Target, a DUF2268 domain-containing protein from Bacillaceae (possibly one domain of it): MYKPDRRTRKTLEELEAGKFWSVTEKIFNKYKRKWKGPDIPIFIFPLDQSNSKLMREGKGKSGLSFIDKMFLFLTPINDEKELEALFVHEYHHVCRMQAQKKNPAEYTLLDSIILEGLAEHAVAENCGEKYTGEWSRRYSTKVLAEFWEKELEEKLSIQREDRQHDEILFGLGGRPALLGYAIGYEIVKQYIQHGYFTEKASFKLPSIEFTKLIKFQ

Starting nanobody, 122 residues: QVQLVESGGGLVQAGGSLRLSCAASGRTSSILAMGWFRQAPGKERDIVAAISWSGDTTYYADSVKGRFTISRDNAKNTVYLQMNSLKPEDTAVYYCNAMRGAPGSSAPYMSWGQGTQVTVSS

Predicted starting complex, target first:
């Protein structure tokens, strides 16, 4: 008979004691109403708080979005706005994937970059800039422009199953960490600065439209 | 950096059972959860079941609840899918998946196995 790890069982107990399911439901209802978003199941998985790499690199939280459900991987979070930020990011993914009329299996690198950039800008707008991931301010525009010109611009059409898709998106193989996330955030920021943008439009504009206002040089 | 190897697929009659295995190797310290996805011909790859790395929290798609059980062994590097009361609709390629924390972020990074065929004949 399998017995749970005591540290993970303790995390589960702490999440229950902090009523994180109720807090998450409150946040869900807020953004479901605000965005007229889908009613979806949301699953909470406890993380091992003793895993210092997971705690350091993800701040004790992570999320995964599907077109019709969300997984949240949590430890007890002292600042409820951090939970709201994670939720906003992931729920924006769900809303955009459902609105785009494109099969997520057919998403290109461009689609993924814009998906991440839009979700993180939604965090900035709804929760505040300080709750965005550090990648949103980690790199200068010059560094991002160099990688855009050297590699990303010519590879925007590669699909998710291509090895390079995730390597570029997550910044693997000697690339800056989270390169695609950082570039996506910058592209969306420039679009907002130079074009008409609404939060509702962020769900429906095709990914290519966001590239039409890029000024990297 | 995580390799996933599936086994246990095959041909089975409706009402029968199969047990899929997925062995994870490499840098497993970043794994948040493991799961099974399936892809029937002409359909999207869809999640079937998931289990937290610690083994204490599970997810099941509605279409398999009560029939399928996901589990880990004591070594914690192998995940199983016990598939009972199989139906022709369960025919698909089944993929093992590891949901990993990406370096420096909360964003998950997915690692995939090569897939194993399950065919349920009527």
């Amino acid at each position: 008979m399998y017995k749970p790890d005591r540290r993970t069982r303790k995390t589960l107990e702490e999440l229950e004691a902090g009523k994180f399911w109720s807090v998450t439901e409150k946040i869900f209802n807020k953004y479901k109403r605000k965005w007229k978003g889908p009613d979806i199941p949301i699953f909470i998985f406890p993380l091992d708080q003793s895993n210092s790499k997971l705690m350091r690199e993800g701040k004790g939280k992570s999320g995964l979005s599907f077109i019709d459900k969300m997984f949240l991987f949590l430890t007890p979070i002292n600042d409820e706005k951090e939970l709201e930020a994670l939720f906003v990011h992931e729920y924006h993914h769900v809303c955009r994937m459902q609105a785009q009329k494109k099969n997520p299996a057919e998403y290109t690198l461009l689609d993924s970059i814009i998906l991440e950039g839009l979700a993180e800008h939604a965090v900035a707008e709804n929760c505040g800039e300080k709750y965005t991931g550090e990648w949103s301010r980690r790199y200068s525009t010059k560094v991002l422009a160099e990688f855009w010109e050297k590699e990303l611009e010519e590879k925007l059409s590669i699909q998710r199953e291509d090895r390079q898709h995730d390597e570029i998106l997550f910044g693997l193989g000697g690339r800056p960490a989270l390169l695609g996330y950082a570039i996506g955030y910058e592209i969306v920021k420039q679009y907002i600065q130079h074009g008409y943008f609404t939060e509702k439009a962020s769900f429906k504009l095709p990914s290519i439209e966001f590239t039409k206002l890029i000024k990297f040089q | 950096q995580v390799q996933l190897v599936e086994s246990g697929g095959g041909l089975v009659q409706a009402g029968g059972s199969l047990r899929l295995s997925c062995a994870a190797s490499g840098r497993t310290s970043s794994i948040l959860a493991m799961g099974w996805f399936r892809q029937a011909p002409g359909k999207e790859r869809d999640i079937v079941a998931a289990i937290s790395w610690s083994g204490d929290t599970t997810y099941y798609a509605d279409s398999v609840k009560g029939r399928f059980t996901i589990s880990r062994d004591n070594a914690k590097n192998t995940v199983y899918l016990q598939m009972n009361s199989l139906k022709p609709e369960d025919t698909a390629v089944y993929y093992c998946n590891a949901m990993r924390g990406a370096p420096g972020s909360s964003a998950p990074y997915m690692s995939w196995g090569q897939g194993t065929q399950v065919t349920v004949s009527s």

Residues in both chains are numbered sequentially, so the nanobody positions don't follow an antibody scheme.

The site is largely greasy. Target strands offer F43, F45, L64, F66, F71 and F73, with K69 among them. Helices add L54, E57, W135, F170 and Y181, and the loop around P4, D5 and T8 forms a more polar edge. In the starting design, binder L32 sits in a pocket-like cluster of target L47, L54 and F73, Y59 lies against F43, K69 and F71, and the CDR3 loop reaches L64, F170 and Y181.

Nothing here was measured: a structure prediction model built each complex, and every verdict on binding comes from how it scored the interface. Each candidate is compared with the reference, the best design so far.

## Candidate 1: A107R + Y109R

Tighter or looser predicted binding after A107R + Y109R?

Result: Neither, really; the two are predicted to bind about equally, and the reference stays. In the reference, A107 packs on target Y181, and Y109 on D166 and F170. R107 instead forms a salt bridge with target E116 but lies near R160, while R109 keeps only F170. The attraction to E116 may be offset by repulsion from R160.

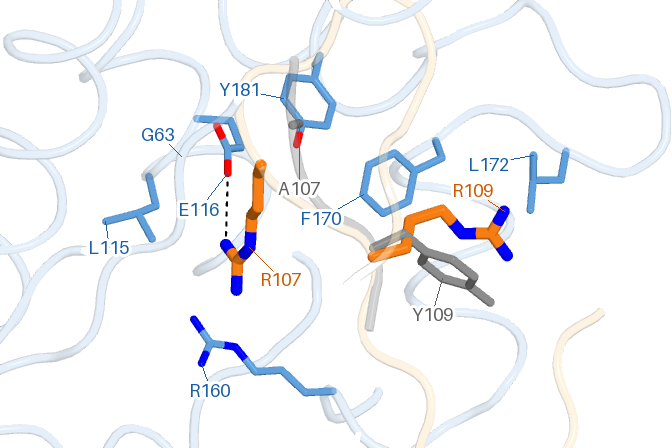
A107R and Y109R, with the old side chains gray, the new ones orange and target residues including E116, R160, F170 and Y181 blue. The close-ups each come from a single predicted structure, whose polar contacts are dashed; the text goes by what most predictions agree on, which may be fewer bonds.

## Candidate 2: S29A + S54N + S106T + A107V

Would the S29A + S54N + S106T + A107V variant be preferred over the reference for engaging the target?

Result: No, the reference is predicted to bind better. In CDR3, T106 gains packing on target L54 and G58 and a hydrogen bond to the backbone of K61, and V107 adds W135 to Y181. Elsewhere, A29 loses the backbone hydrogen bond to N51, and N54 gives up S54's packing on T8. Those losses may outweigh the CDR3 gains, but the substitutions can't be separated.

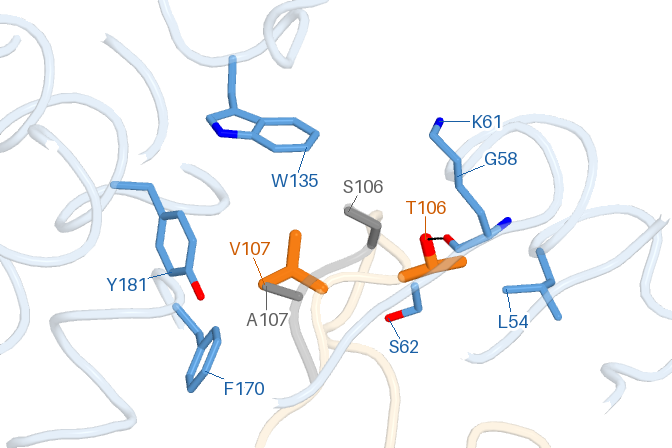
S106T and A107V beside target L54, K61, S62, W135 and Y181.

## Candidate 3: S29Y + Y109F

Is the S29Y + Y109F variant predicted to strengthen or weaken binding to the target?

Result: Predicted to weaken it. Y29 keeps the backbone hydrogen bond to target N51 and adds packing on K53. F109 still packs on F170 but no longer on D166. Phenylalanine lacks tyrosine's polar hydroxyl, which may suit it less to a spot beside an acid, though the contacts don't show which substitution is responsible.

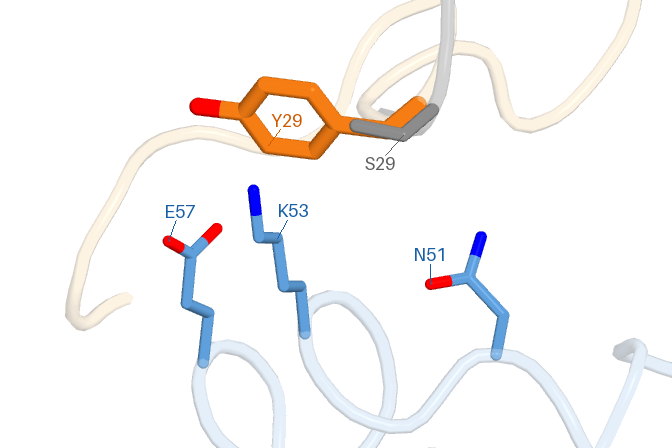
S29Y near target N51, K53 and E57.

## Candidate 4: A50D + S52I + G55I + D56S

If A50D + S52I + G55I + D56S were made, would predicted binding to the target suffer?

Result: Yes, binding is expected to suffer badly. In the reference, A50 packs on target F71 and D56 on T8, while S52 and G55 make only slight contact with F45 and Y2. The model can't place this variant reliably, so it offers no new contacts to read. A charged D50 facing an aromatic surface is one plausible culprit among the four.

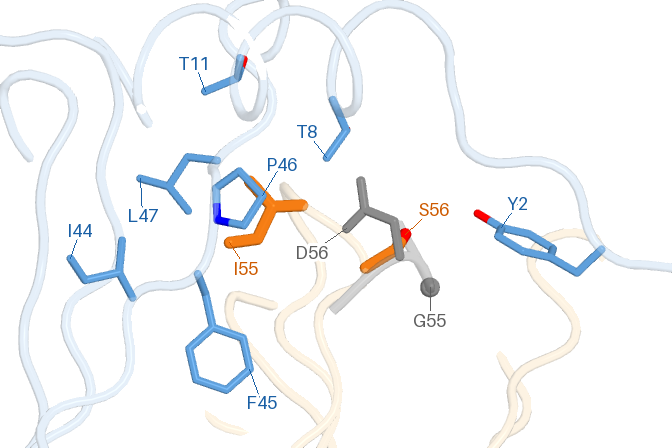
G55I and D56S, with the variant laid onto the earlier design's pose, near target Y2, T8, F45 and P46.

## Candidate 5: L32P + A102V + G104N + S106G

Tighter or looser predicted binding after L32P + A102V + G104N + S106G?

Result: Looser, by a large predicted margin. P32 keeps target F73 but loses L47 and L54, and G106 loses the backbone hydrogen bond to S62. V102 adds L178 to F170, and N104 packs on W135. The whole binder also shifts in the model. The smaller hydrophobic surface at position 32 may contribute, but four changes at once leave that open.

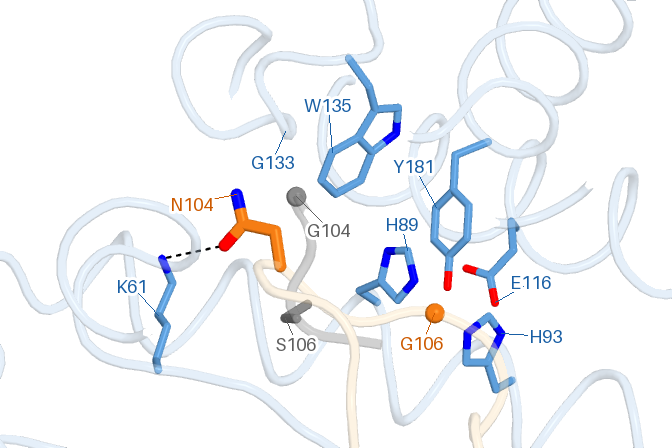
G104N and S106G, with the old binder laid onto the new pose, near target K61, E116, W135 and Y181.

## Candidate 6: S30T + L32S + S54F + D56Y

Would the S30T + L32S + S54F + D56Y variant be preferred over the reference for engaging the target?

Result: No, the reference is predicted to bind far better. Reference L32 fills the cluster of target L47, L54 and F73, S54 and D56 both pack on T8, and S30 just brushes L54. The variant's placement is too uncertain to interpret. Swapping a greasy leucine for a small polar serine in that cluster is a likely weakness, though not an isolated one.

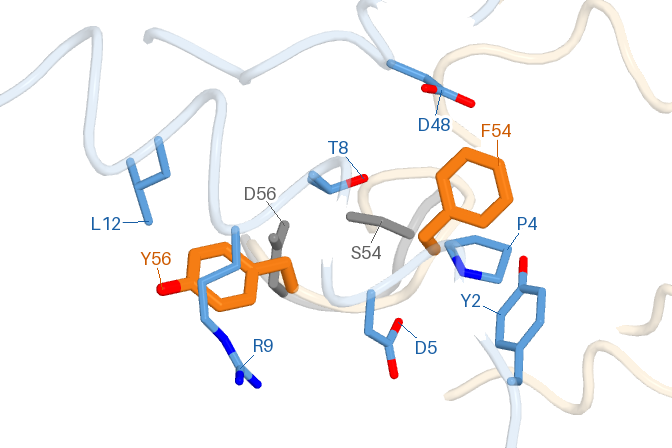
S54F and D56Y near target Y2, D5, T8 and R9.

## Candidate 7: I51V + S54V + Y59N + M110V

Is the I51V + S54V + Y59N + M110V variant predicted to strengthen or weaken binding to the target?

Result: Predicted to weaken it. N59 keeps target F43 but drops K69 and F71, and V54 now only grazes T8 and P46. V51 still skims F45, and V110 still packs on L64. The pose moves, and S29 loses its hydrogen bond to N51. Losing the aromatic ring at 59 is a reasonable partial explanation.

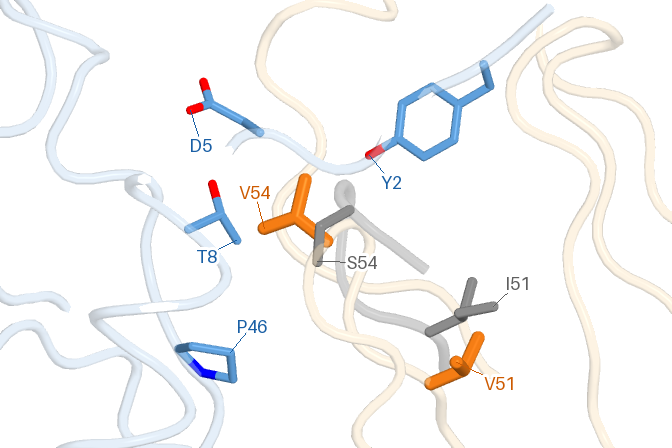
I51V and S54V near target Y2, D5, T8 and P46.

## Candidate 8: S54T + T57Q + P103E + Y109G

If S54T + T57Q + P103E + Y109G were made, would predicted binding to the target suffer?

Result: Yes, a large loss of binding is expected. G109 gives up target D166 and F170, leaving only a faint touch on L64. Q57 keeps F45 and P46, T54 grazes T8, and E103 sits loosely by K53 and E57. The pose shifts too, costing Y59 its contacts with K69 and F71. Glycine has no side chain to replace the tyrosine ring, which may be part of the problem.

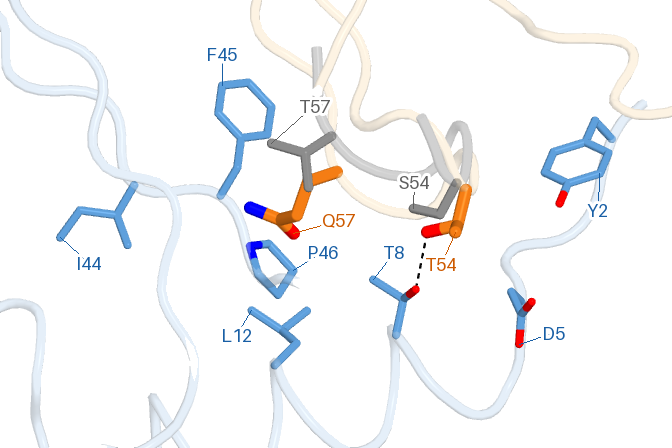
S54T and T57Q near target D5, T8, F45 and P46.

## Candidate 9: S54A + G101L

Tighter or looser predicted binding after S54A + G101L?

Result: Tighter, so both substitutions are carried into the reference. A54 still packs on target T8 and adds D5, with a hydrogen bond between the two backbones. G101 had no steady contact, whereas L101 packs on L54. The added hydrophobic side chain probably suits that greasy neighbor, but the pair was only tested together.

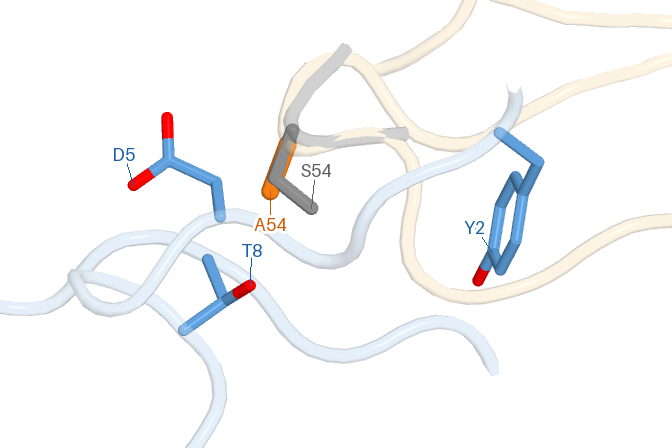
S54A near target Y2, D5 and T8.

## Candidate 10: S30W + A33Y + D56W + L101I

Would the S30W + A33Y + D56W + L101I variant be preferred over the reference for engaging the target?

Result: No, the reference is predicted to bind far better. W30 packs on target K53, Y33 reaches F45, P46 and F73, and W56 packs on D5 and R9. But D56's hydrogen bonds to Y2 and T8 disappear, I101 merely brushes L54, and the pose shifts. Three bulky aromatics may simply be too large for the original fit.

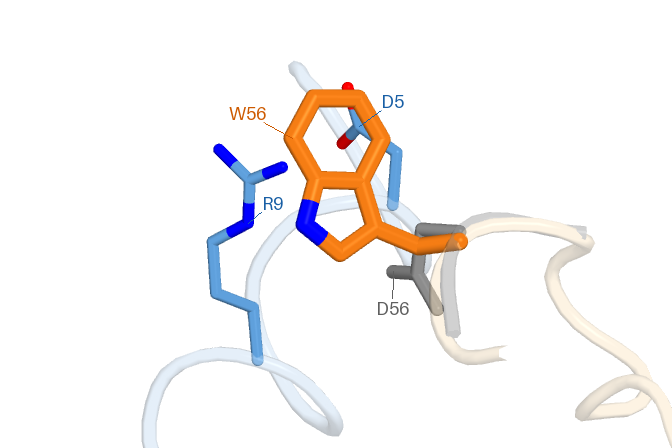
D56W, with the old binder laid onto the new pose, near target D5 and R9.

## Candidate 11: G55L + D56I + L101Q + M110L

Is the G55L + D56I + L101Q + M110L variant predicted to strengthen or weaken binding to the target?

Result: Predicted to weaken it greatly. I56 packs on target T8 and R9 but makes none of D56's hydrogen bonds, and L55 loses a backbone hydrogen bond to Y2. Q101 stays on L54, while L110 keeps L64 and loses F66. Isoleucine's side chain can't hydrogen bond, a likely handicap at this polar edge.

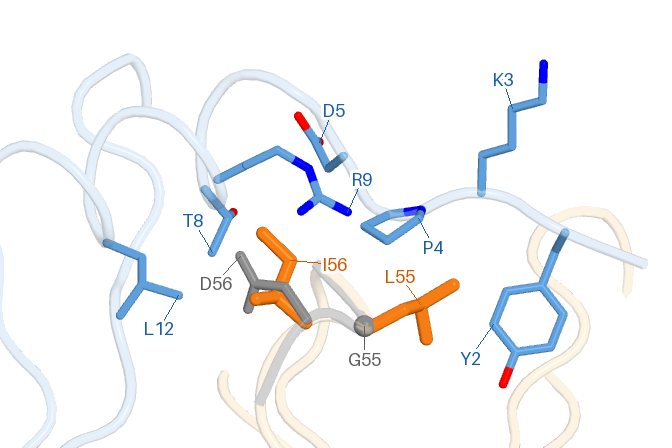
G55L and D56I near target Y2, P4, D5, T8 and R9.

## Candidate 12: A107P + M110Q

If A107P + M110Q were made, would predicted binding to the target suffer?

Result: Yes, binding is expected to suffer. P107 keeps target Y181 but loses F170. Q110 only skims L64, where M110 packs on both L64 and F66. New contacts elsewhere, such as S106 on W135, don't compensate. A polar glutamine probably fits poorly against L64 and F66, though A107P may also play a part.

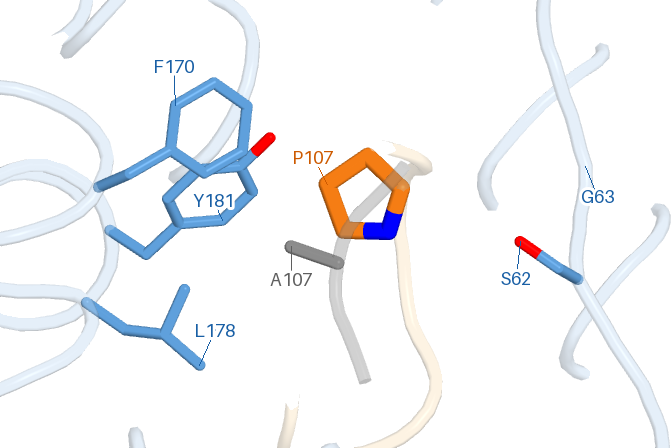
A107P near target G63, F170, L178 and Y181.

## Candidate 13: S52A + G104F + A107P + P108A

Tighter or looser predicted binding after S52A + G104F + A107P + P108A?

Result: Tighter, and all four substitutions join the reference. P107 now packs on target W135, L178 and Y181, F104 makes a backbone hydrogen bond to E57, and A108 holds on to L64. A52 still only touches F45 lightly. Proline's hydrophobic surface may suit the W135 and Y181 area, but the gain belongs to the set.

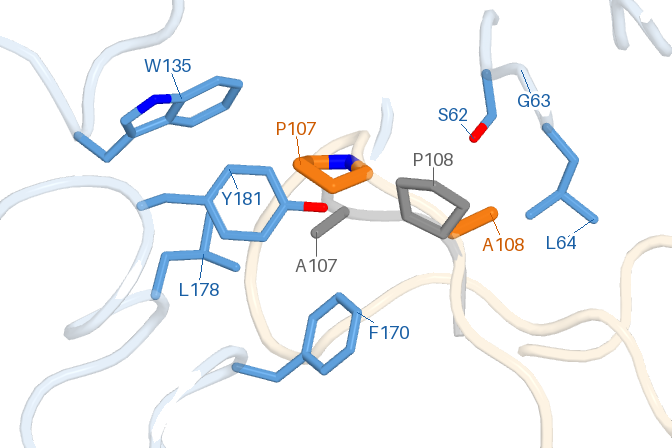
A107P and P108A near target L64, W135, L178 and Y181.

## Candidate 14: S29Y + Y59P

Would the S29Y + Y59P variant be preferred over the reference for engaging the target?

Result: No, the reference is predicted to bind better. Y29 keeps its backbone hydrogen bond to target N51 and packs on K53. P59 touches F43 and F45 but abandons K69 and F71. Proline is smaller than tyrosine and not aromatic, a plausible reason for the poorer result.

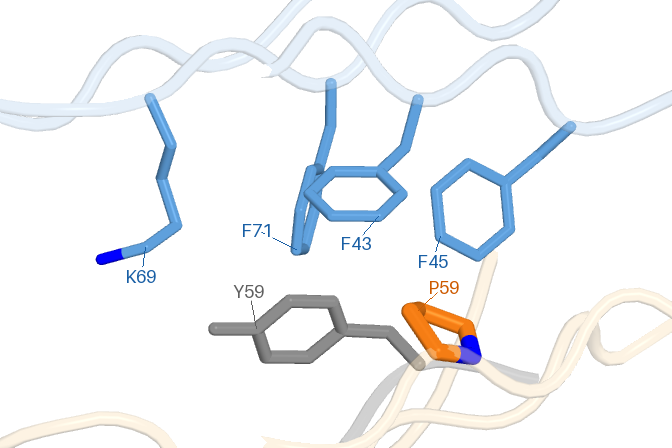
Y59P near target F43, F45, K69 and F71.

## Candidate 15: S29G + A54I + G55K + Y59R

Is the S29G + A54I + G55K + Y59R variant predicted to strengthen or weaken binding to the target?

Result: Predicted to weaken it greatly. R59 packs on target F43 and F45 and hydrogen bonds to the backbone of I44, but loses K69 and F71. K55 gains E13, L47 and D48, while G29 and I54 lose the contacts with N51 and R7. The pose shifts as well. Placing a positive arginine where the reference meets K69 may be unfavorable.

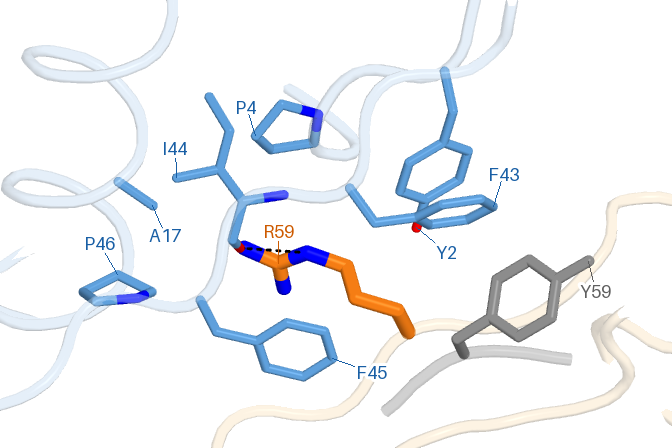
Y59R near target F43, I44, F45 and P46.

## Candidate 16: S30N + L32E + A102P + A108S

If S30N + L32E + A102P + A108S were made, would predicted binding to the target suffer?

Result: Yes, and by a large predicted margin. E32 retains target F73 but loses L47 and L54. P102 drops F170, S108 drops L64, and N30 makes no steady contact. The pose shifts again. A negative charge in a greasy cluster is probably costly, though the other losses may matter too.

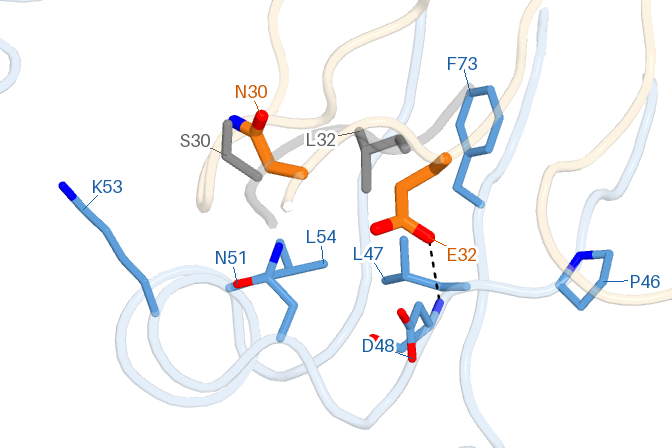
S30N and L32E near target L47, N51, K53, L54 and F73.

## Candidate 17: Y59H + A108L

Tighter or looser predicted binding after Y59H + A108L?

Result: Neither, really; predicted binding is about the same, and the reference stays. H59 still packs on target F43 and F71 and hydrogen bonds to K69, while L108 stays on L64. Y109 regains D166, but F104 loses its hydrogen bond to E57. Histidine is also aromatic, which may be why it is tolerated.

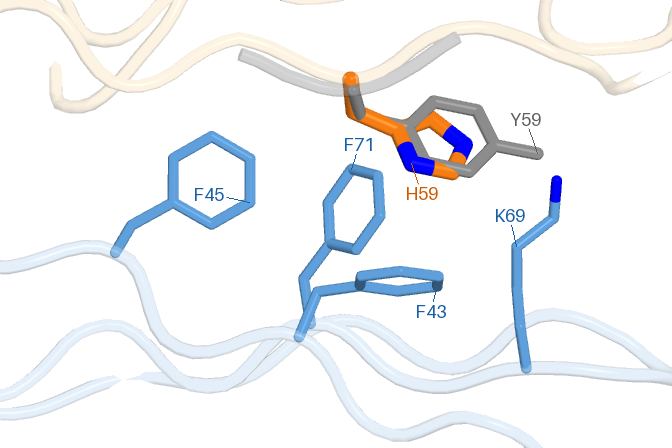
Y59H near target F43, F45, K69 and F71.

## The best design

The reference after candidate 13 is the overall best. It carries S52A, S54A, G101L, G104F, A107P and P108A, and is predicted to bind far better than the starting nanobody.

Final nanobody: QVQLVESGGGLVQAGGSLRLSCAASGRTSSILAMGWFRQAPGKERDIVAAIAWAGDTTYYADSVKGRFTISRDNAKNTVYLQMNSLKPEDTAVYYCNAMRLAPFSSPAYMSWGQGTQVTVSS

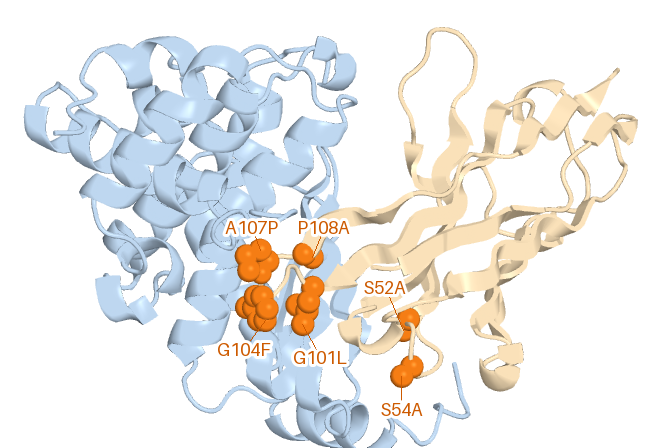
The whole final complex, target pale blue and binder pale orange, with the side chains that differ from the start shown as orange spheres.

## What this target wants from a binder

The predictions favor a greasy center with a polar edge. At position 32, they favor leucine against target L47, L54 and F73; proline, serine and glutamate all appeared in much weaker candidates. At 59, they favor an aromatic side chain over F43 and F71 that also gets along with K69. Tyrosine and histidine fit that description, while asparagine, proline and arginine came with losses.

At 54, small alanine looks best near the D5 to T8 loop, and every larger replacement appeared in a weaker candidate. D56 is worth keeping for its polar contacts there. Leucine at 101 suits L54, and methionine at 110 suits L64 and F66.

Position 107 depends on its surroundings: proline appears in both a weaker and a stronger candidate. Position 109 is also less clear-cut. Tyrosine packs well on F170, yet arginine was tolerated alongside A107R.

What to avoid is charge or lost bulk in the greasy center, and oversized side chains at the D5 to T8 edge. Most of these substitutions were tested in groups, so these are leanings, not rules.